Student: The target is a DUF2690 domain-containing protein from Actinomycetes, possibly just one domain of it: MKIKTLDRRKVYATLAAGAAAVGLLLGGATPANAAPAHQNTDPYNTGCAQSKSLVSSHNRMGGTLSVWQSSACGTNWTEWYGPNMHVVKNLHTSSGTIVNGGWTDPQYDTAPWSYSMQTYAPGTSAIAGTFVFDGNPVWFTCSTGCTWS

The starting design is an 80-residue minibinder: MEIYKFTPETVIEEVEEIRNSDYGKEFLEKLKKHHPSRYKHVQEVAERLKNGEPYDEEDLDDLIIVIFAALFYYLFNIGK

This is the structural model for those sequences.
Amino acid sequence: MKIKTLDRRKVYATLAAGAAAVGLLLGGATPANAAPAHQNTDPYNTGCAQSKSLVSSHNRMGGTLSVWQSSACGTNWTEWYGPNMHVVKNLHTSSGTIVNGGWTDPQYDTAPWSYSMQTYAPGTSAIAGTFVFDGNPVWFTCSTGCTWS
Amino acid sequence: MEIYKFTPETVIEEVEEIRNSDYGKEFLEKLKKHHPSRYKHVQEVAERLKNGEPYDEEDLDDLIIVIFAALFYYLFNIGK
């Protein structure tokens, strides 16, 4: 039994590196008053995915962990495509520190294709999130580029 | 390629740290407010683990993602 606790130093180093990059990108701009229309909603059911583009991807467990953006909706979400596996996934922004970010839907998490609800993250908003499968977390942060654990 | 793998013991240690910290209590109250079903599920699985009761391996993953959400919450709120 060699693993008793999470290696918090490595996790914090990854998160701190992403947060530092995010801090540089968050300079100055004040968000508009408009409420985010697509916060925590389905990127495909809303039609937002019709304008999707890939932000970053990572290969693990014979499948692809993807971070998507909708240009039409100003949103991001996380997505699994690969073997039929249980993959829990989410996505948050740093600008709002919103716990109600894009979380996976438990009834759909075991599938060859699954995705999180989307998070409003327009323009230069920094994002972060986690995929978990079979006790293995893979986390990422994105600002000008993405860093994966 | 480094892979972390959580055990039930590691998971419950991290959950207890969250429950006993100021940042973790704040995070859990917001999780309860915004995602009440997820909050309830996490609490139920955590108690099963503490009591040595049966759990699905998928339940373990559900706790792990909440642990990371709490860490992200902490990191984005330091210096507040």
């Amino acid at each position: 039994m060699k693993i008793k606790t999470l290696d918090r130093r490595k996790v914090y180093a990854t998160l701190a590196a992403g947060a530092a990059a995010v801090g540089l990108l968050l300079g100055g701009a004040t968000p508009a008053n408009a409420a985010p229309a697509h916060q925590n909603t389905d990127p495909y059911n809303t039609g937002c995915a019709q304008s999707k583009s890939l932000v970053s991807s990572h290969n693990r467990m014979g499948g692809t962990l993807s971070v998507w953006q909708s240009s039409a909706c100003g949103t991001n979400w996380t997505e699994w495509y690969g073997p039929n596996m249980h993959v829990v996934k989410n996505l948050h922004t740093s600008s709002g520190t919103i716990v109600n970010g894009g979380w996976t839907d438990p009834q759909y998490d075991t599938a060859p294709w699954s995705y999180s609800m989307q998070t409003y993250a327009p323009g230069t908003s920094a994002i972060a999130g986690t995929f978990v499968f079979d006790g293995n977390p893979v986390w990422f942060t994105c600002s000008t580029g993405c860093t994966w654990s | 390629m480094e892979i972390y793998k959580f055990t039930p013991e590691t998971v419950i240690e991290e959950v207890e740290e969250i429950r006993n910290s100021d940042y973790g209590k704040e995070f859990l109250e917001k999780l309860k407010k915004h995602h009440p079903s997820r909050y309830k599920h996490v609490q139920e699985v955590a108690e099963r683990l503490k009591n040595g009761e049966p759990y699905d391996e998928e339940d373990l993953d559900d706790l792990i993602i909440v642990i990371f959400a709490a860490l992200f919450y902490y990191l984005f709120n330091i210096g507040k």

Where do they meet?

Tutor: The binder's fourth helix lies across target strands bearing V88, H92, A128, V132 and W139. Its N-terminal loop and first helix reach target L6, R8 and P137, while its middle approaches target W103. All structures and outcomes here are computed rather than measured, with each effect coming from a comparison of predicted interfaces.

Student: What do the binder mutations E9R, F27R, A69V and F72I do in the first round?

Tutor: They are expected to hurt badly. The model cannot place this variant reliably, so its contacts are unknown. Binder A69 originally sits against target H92 and W103, and F72 against L15, A128 and G129. Branched replacements may fit poorly, though the new arginines could also be responsible. The starting design remains the current lead.

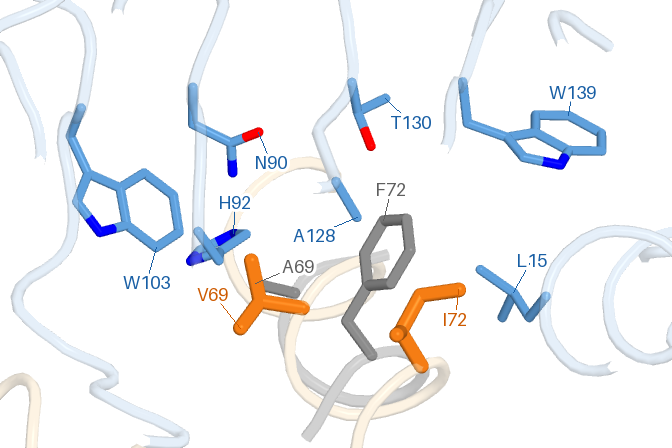
F72I and A69V, overlaid on the earlier pose near target L15, H92 and W103, with old side chains gray, new ones orange and target residues blue. Dashes in these pictures mark polar contacts in a single prediction; the text follows the consensus of the predictions, so the two can differ.

Student: And K5Y, K30Y and E57Q?

Tutor: Predicted affinity is higher, and this becomes the current lead. Binder Y5 trades a hydrogen bond to target D134 for contact with I3 and backbone pairing with K4. Y30 moves from target V99 to I98 and W103, which plausibly suit a ring. Q57 meets target D134 without a repelling charge. Elsewhere, binder R38 gains a hydrogen bond to target Y108. No mutation can claim the credit alone.

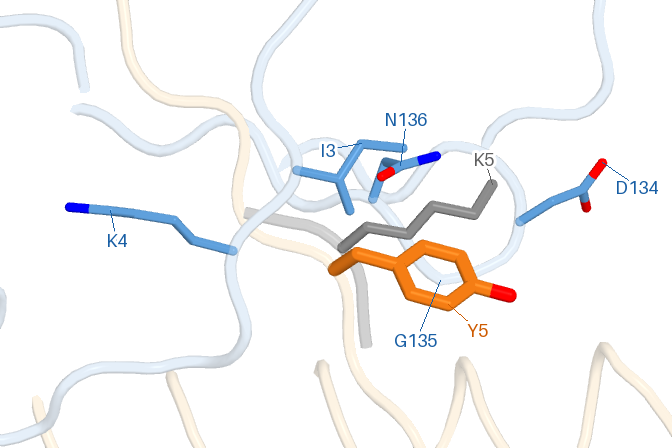
K5Y with target I3, K4, D134 and N136.

Student: What about T10K, E17A, F68V and F76A?

Tutor: Together they are predicted to destabilize the complex severely, leaving no trustworthy binding arrangement. In the current lead, binder F68 touches target T130, P137 and W139, and F76 covers H92 to S94 and A126 to A128. Shrinking both rings probably sacrifices much buried surface.

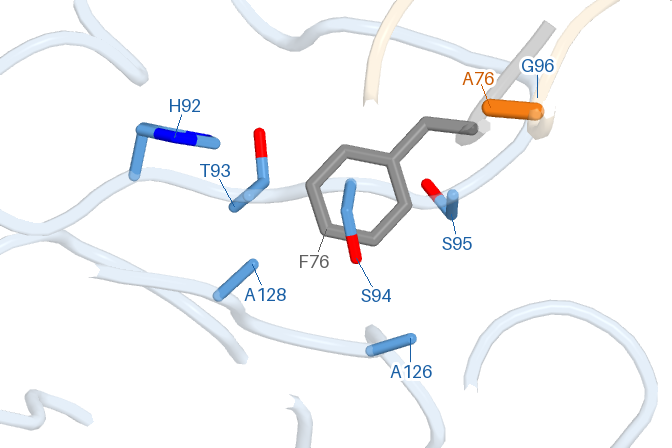
F76A with target H92, S94, A126 and A128.

Student: Suppose we take E14Q, H35Q, I65L and F68V.

Tutor: Predicted affinity is far lower. The binder shifts, and V68 keeps target T130 but no longer reaches P137 or W139. Neutral Q14 loses the salt bridge to target R8, Q35 leaves W103, and L65 slides from V132 toward V99 and W103.

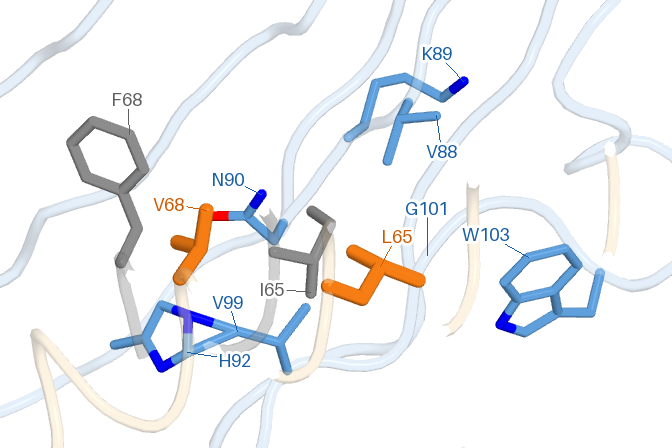
I65L and F68V with target V88, N90, V99 and W103.

Student: How do H34Q, H35F and R38T fare?

Tutor: Expect a sharp reduction in affinity. Binder F35 still meets target W103, and H34 had little contact to lose. Threonine, however, seems too short to replace R38, whose long side chain lies along target W103 and P106 and hydrogen-bonds to Y108.

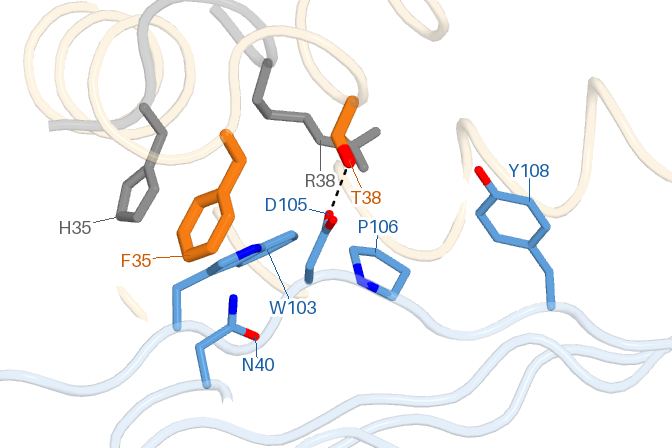
R38T and H35F with target N40, W103, P106 and Y108.

Student: Next come Y5T, D62P and Y73F.

Tutor: These are expected to hurt greatly. Binder T5 bonds to target N136 instead of K4, and F73 loses I98. P62 gives up the hydrogen bond to target Y108, as does binder R38. Proline also lacks a backbone NH, so it may disturb the fourth helix.

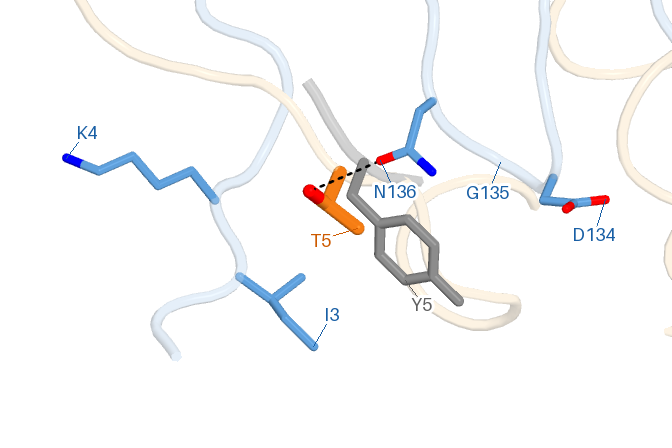
Y5T with target I3, K4 and N136.

Student: What follows from E14W, Q57I, A69I and F76Q?

Tutor: A large predicted drop in affinity. Binder Q76 hydrogen-bonds to target S94 but abandons the rest of the ring's patch, probably a poor exchange. W14 trades the salt bridge with target R8 for contact with V11 and Y12, while I57 and I69 keep their partners.

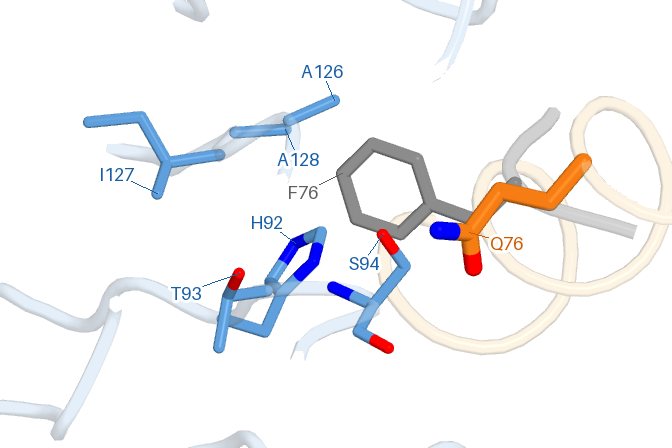
F76Q with target H92, S94, A126 and A128.

Student: Take E14R, E17A, Y30F and F68L.

Tutor: The complex is predicted to be much less stable. The binder moves, and positions 14 and 17 both lose target R8, whose positive charge should repel an arginine. F30 leaves target I98 and W103, and L68 keeps P137 and W139 but not T130.

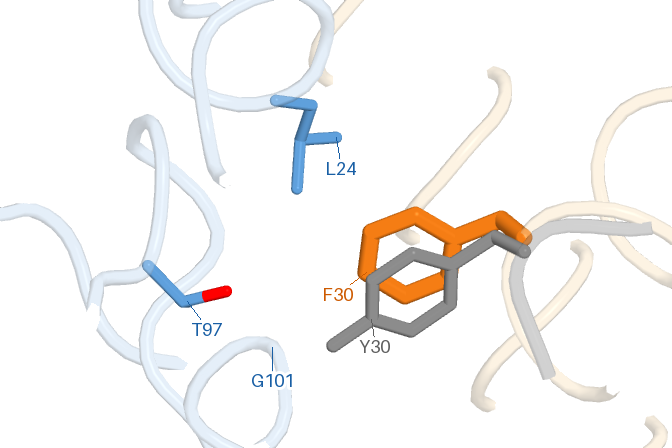
Y30F, with the old binder overlaid on the new pose, near target L24, T97 and G101.

Student: And L31F, F68N, L75I and K80Q?

Tutor: This set is expected to reduce affinity steeply. Binder N68 hydrogen-bonds to target R8 and T130 but leaves P137 and W139, suggesting that polar bonds cannot replace the ring's nonpolar contact. In the shifted complex, I75 moves from target L15 and A19 to Y12 and A16, and binder F6 loses its backbone bond to target G135.

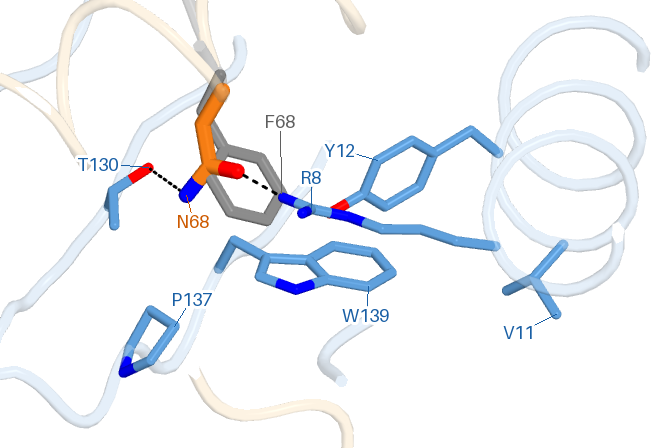
F68N with target R8, T130, P137 and W139.

Student: What happens with E14W, D62I and F76T?

Tutor: Predicted affinity is lower. Binder T76 reaches just A19 and S94 on the target, I62 cannot hydrogen-bond to Y108, and W14 again gives up the R8 salt bridge. Any of these could contribute.

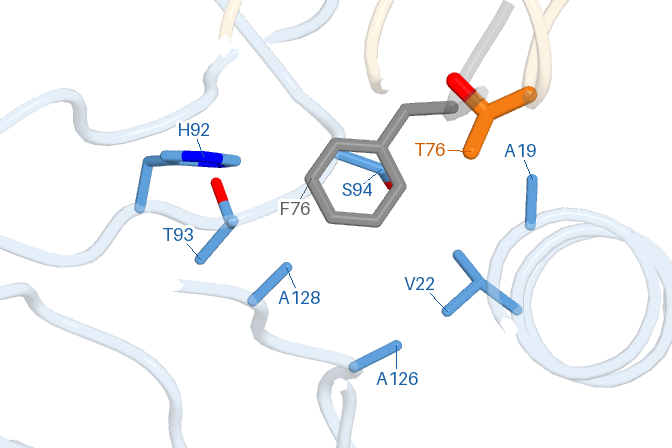
F76T with target A19, H92, S94 and A128.

Student: How about E2A, E13P and L31K?

Tutor: They are expected to hurt. Binder A2 loses salt bridges to target K4 and K10, and K31 only grazes W103, where leucine offered a nonpolar surface. P13 has no lasting target contact but might strain the first helix.

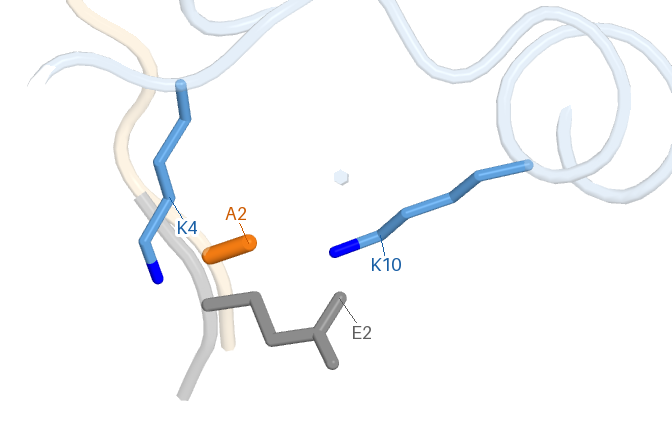
E2A with target K4 and K10.

Student: Now F6I, D62W, L75V and F76R.

Tutor: These are predicted to destabilize the complex greatly. Binder I6 preserves the old contacts, and V75 keeps target L15. But R76 retains only S94 from the ring's patch, and bulky W62 settles against target W103 and P106, with the hydrogen bonds to Y108 gone.

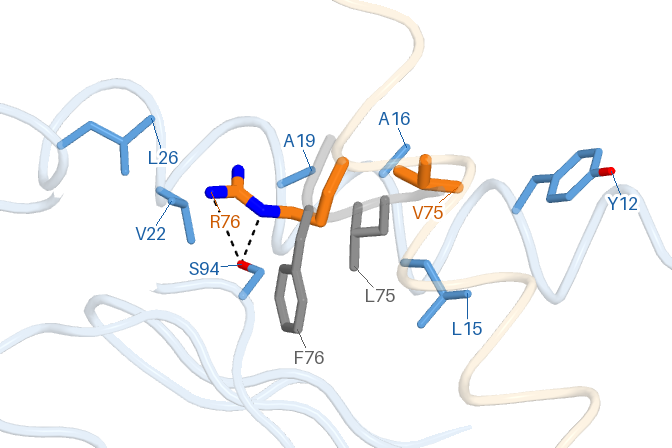
F76R and L75V with target L15, A16, A19 and S94.

Student: What of E58G, D62E, I64V and F72Y?

Tutor: Predicted affinity falls a long way. Binder G58 loses its hydrogen bond to target H86, and E62 loses Y108 despite keeping its charge, so length may matter. The smaller V64 no longer reaches target G135 or P137, while Y72 keeps most of its neighbours but loses G129.

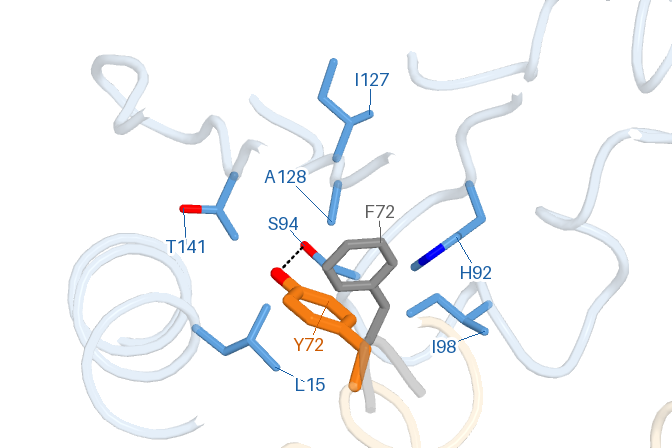
F72Y with target L15, H92 and A128.

Student: And I3D, E17W and R38M?

Tutor: They are expected to reduce affinity. Binder M38 still lies along target W103 and P106 but lacks the group that bonds to Y108. D3 exchanges backbone pairing with target K4 for a salt bridge to R60, and W17 stays beside R8.

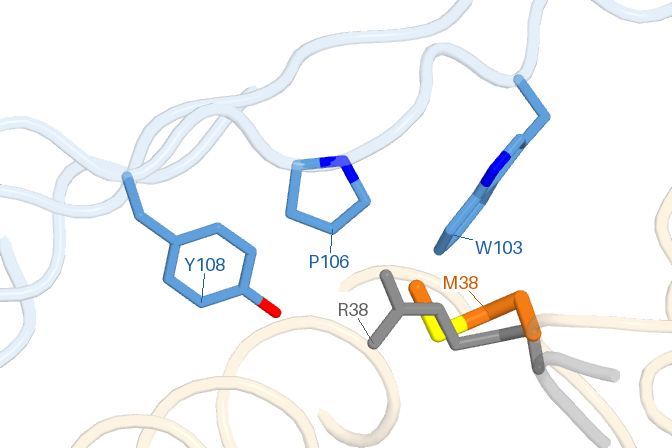
R38M with target W103, P106 and Y108.

Student: Where do Y4G, H35K and L71A leave us?

Tutor: Predicted affinity is essentially unchanged, so the current lead stays. Binder G4 loses target K10 and P137, A71 gives up only faint contacts, and K35 swaps W103 for a salt bridge to D105. Either these contacts matter little or the gains and losses cancel.

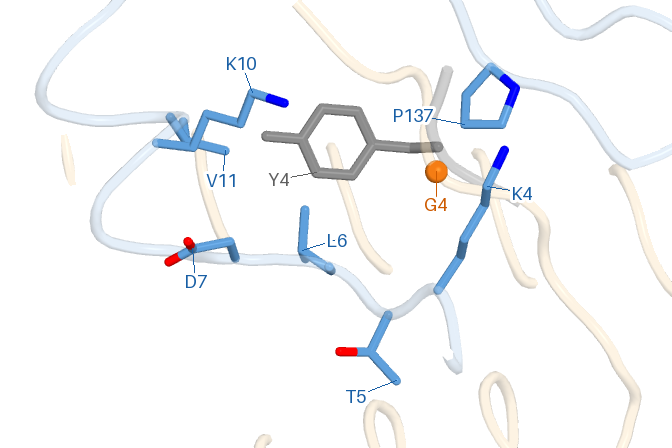
Y4G with target L6, K10 and P137.

Student: Consider E13D, F72R and Y73I.

Tutor: They are expected to hurt considerably. Binder R72 bonds to the backbone of target F140 but loses L15 and G129, and nearby F76 loses H92 and T93. A charge probably suits this largely nonpolar patch poorly. I73 keeps target I98, and D13 stays clear of the target.

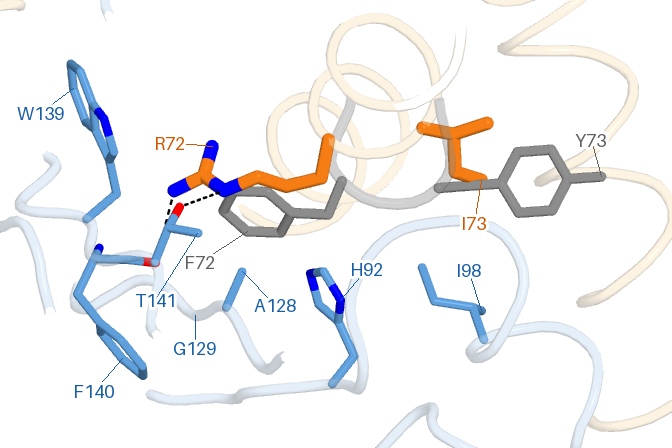
F72R and Y73I with target H92, I98, A128 and F140.

Student: What do I3L, Y4G, F6M and E13K give?

Tutor: They are expected to enhance affinity, and this becomes the current lead. Binder L3 moves from target M1 and K4 to the nonpolar L6 and W139, and Y5 gains a backbone bond to N136. M6 keeps target G135 and P137, K13 brushes T5, and E2 loses its salt bridges to K4 and K10. Glycine may let the loop resettle, though the earlier round containing Y4G brought no gain.

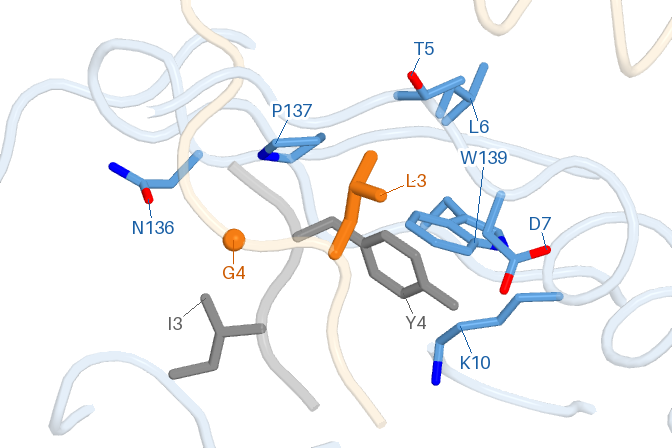
Y4G and I3L with target L6, K10, P137 and W139.

Student: How do I12V, D62V and F76A compare with that?

Tutor: Predicted affinity is lower. Binder A76 vacates the patch around target S94 and A128, and V62 touches Y108 without hydrogen-bonding to it. Position 12 stays off the interface, making the other two likelier causes.

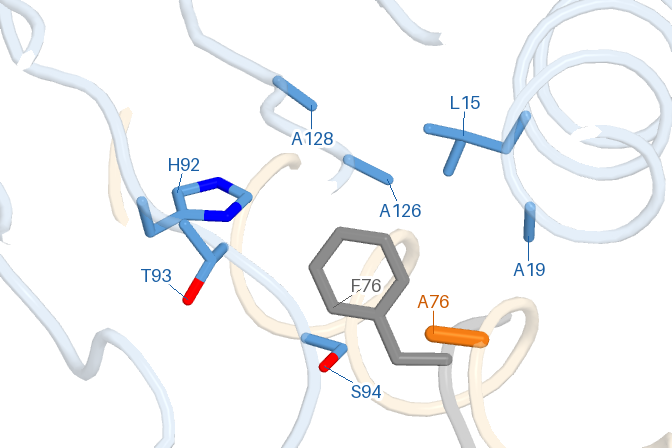
F76A with target A19, S94, A126 and A128.

Student: And K33E, F72L and F76A?

Tutor: They are predicted to destabilize the complex. The binder shifts, L72 loses target G129 and W139, and A76 makes only glancing contacts. Position 33 has no lasting partner either way, so the missing rings probably explain more.

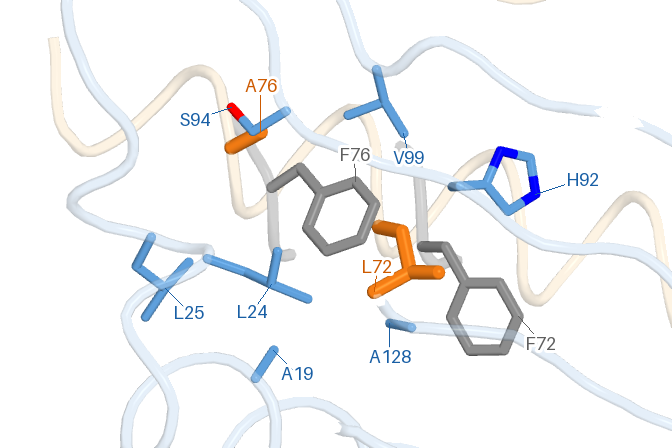
F72L and F76A with target H92, S94, V99 and A128.

Student: Which design is best overall?

Tutor: The one carrying K5Y, K30Y and E57Q plus I3L, Y4G, F6M and E13K. Its predicted affinity is far higher than the starting design's, and its interface is modelled with confidence: MELGYMTPETVIKEVEEIRNSDYGKEFLEYLKKHHPSRYKHVQEVAERLKNGEPYDQEDLDDLIIVIFAALFYYLFNIGK

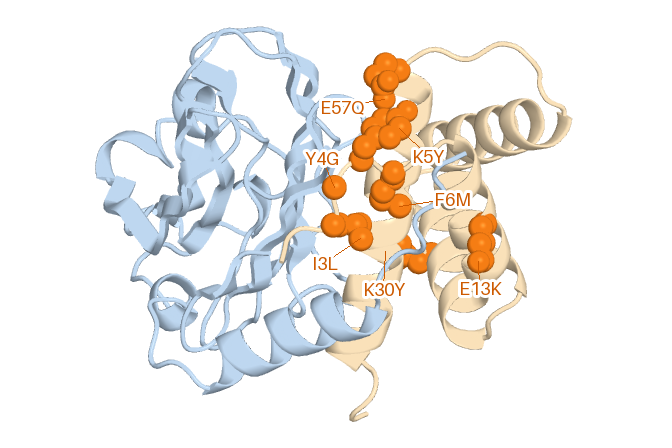
The final complex, with the target pale blue, the binder pale orange and side chains differing from the start as orange spheres.

Student: So what does this target want from a binder?

Tutor: The predictions favor a nonpolar helix face with phenylalanines at binder positions 68, 72 and 76, covering target P137, W139, A128 and S94, and isoleucines at 64 and 65 over V132. Every variant replacing one of those rings has lower predicted affinity, though each carries other mutations too.

Around that core, they favor binder R38 and D62 hydrogen-bonding to target Y108, E58 bonding to H86, and acidic E14 and E17 beside R8. Binder Y30 and L31 supply aromatic and nonpolar contact with target W103. The N-terminal loop does best with leucine at 3 against target L6 and W139, and backbone bonds from 5 and 6 to N136 and G135, while position 4 needs no side chain.

They argue against shrinking the three rings or making them polar, removing the partners of target Y108 or R8, and putting proline inside the binder's helices.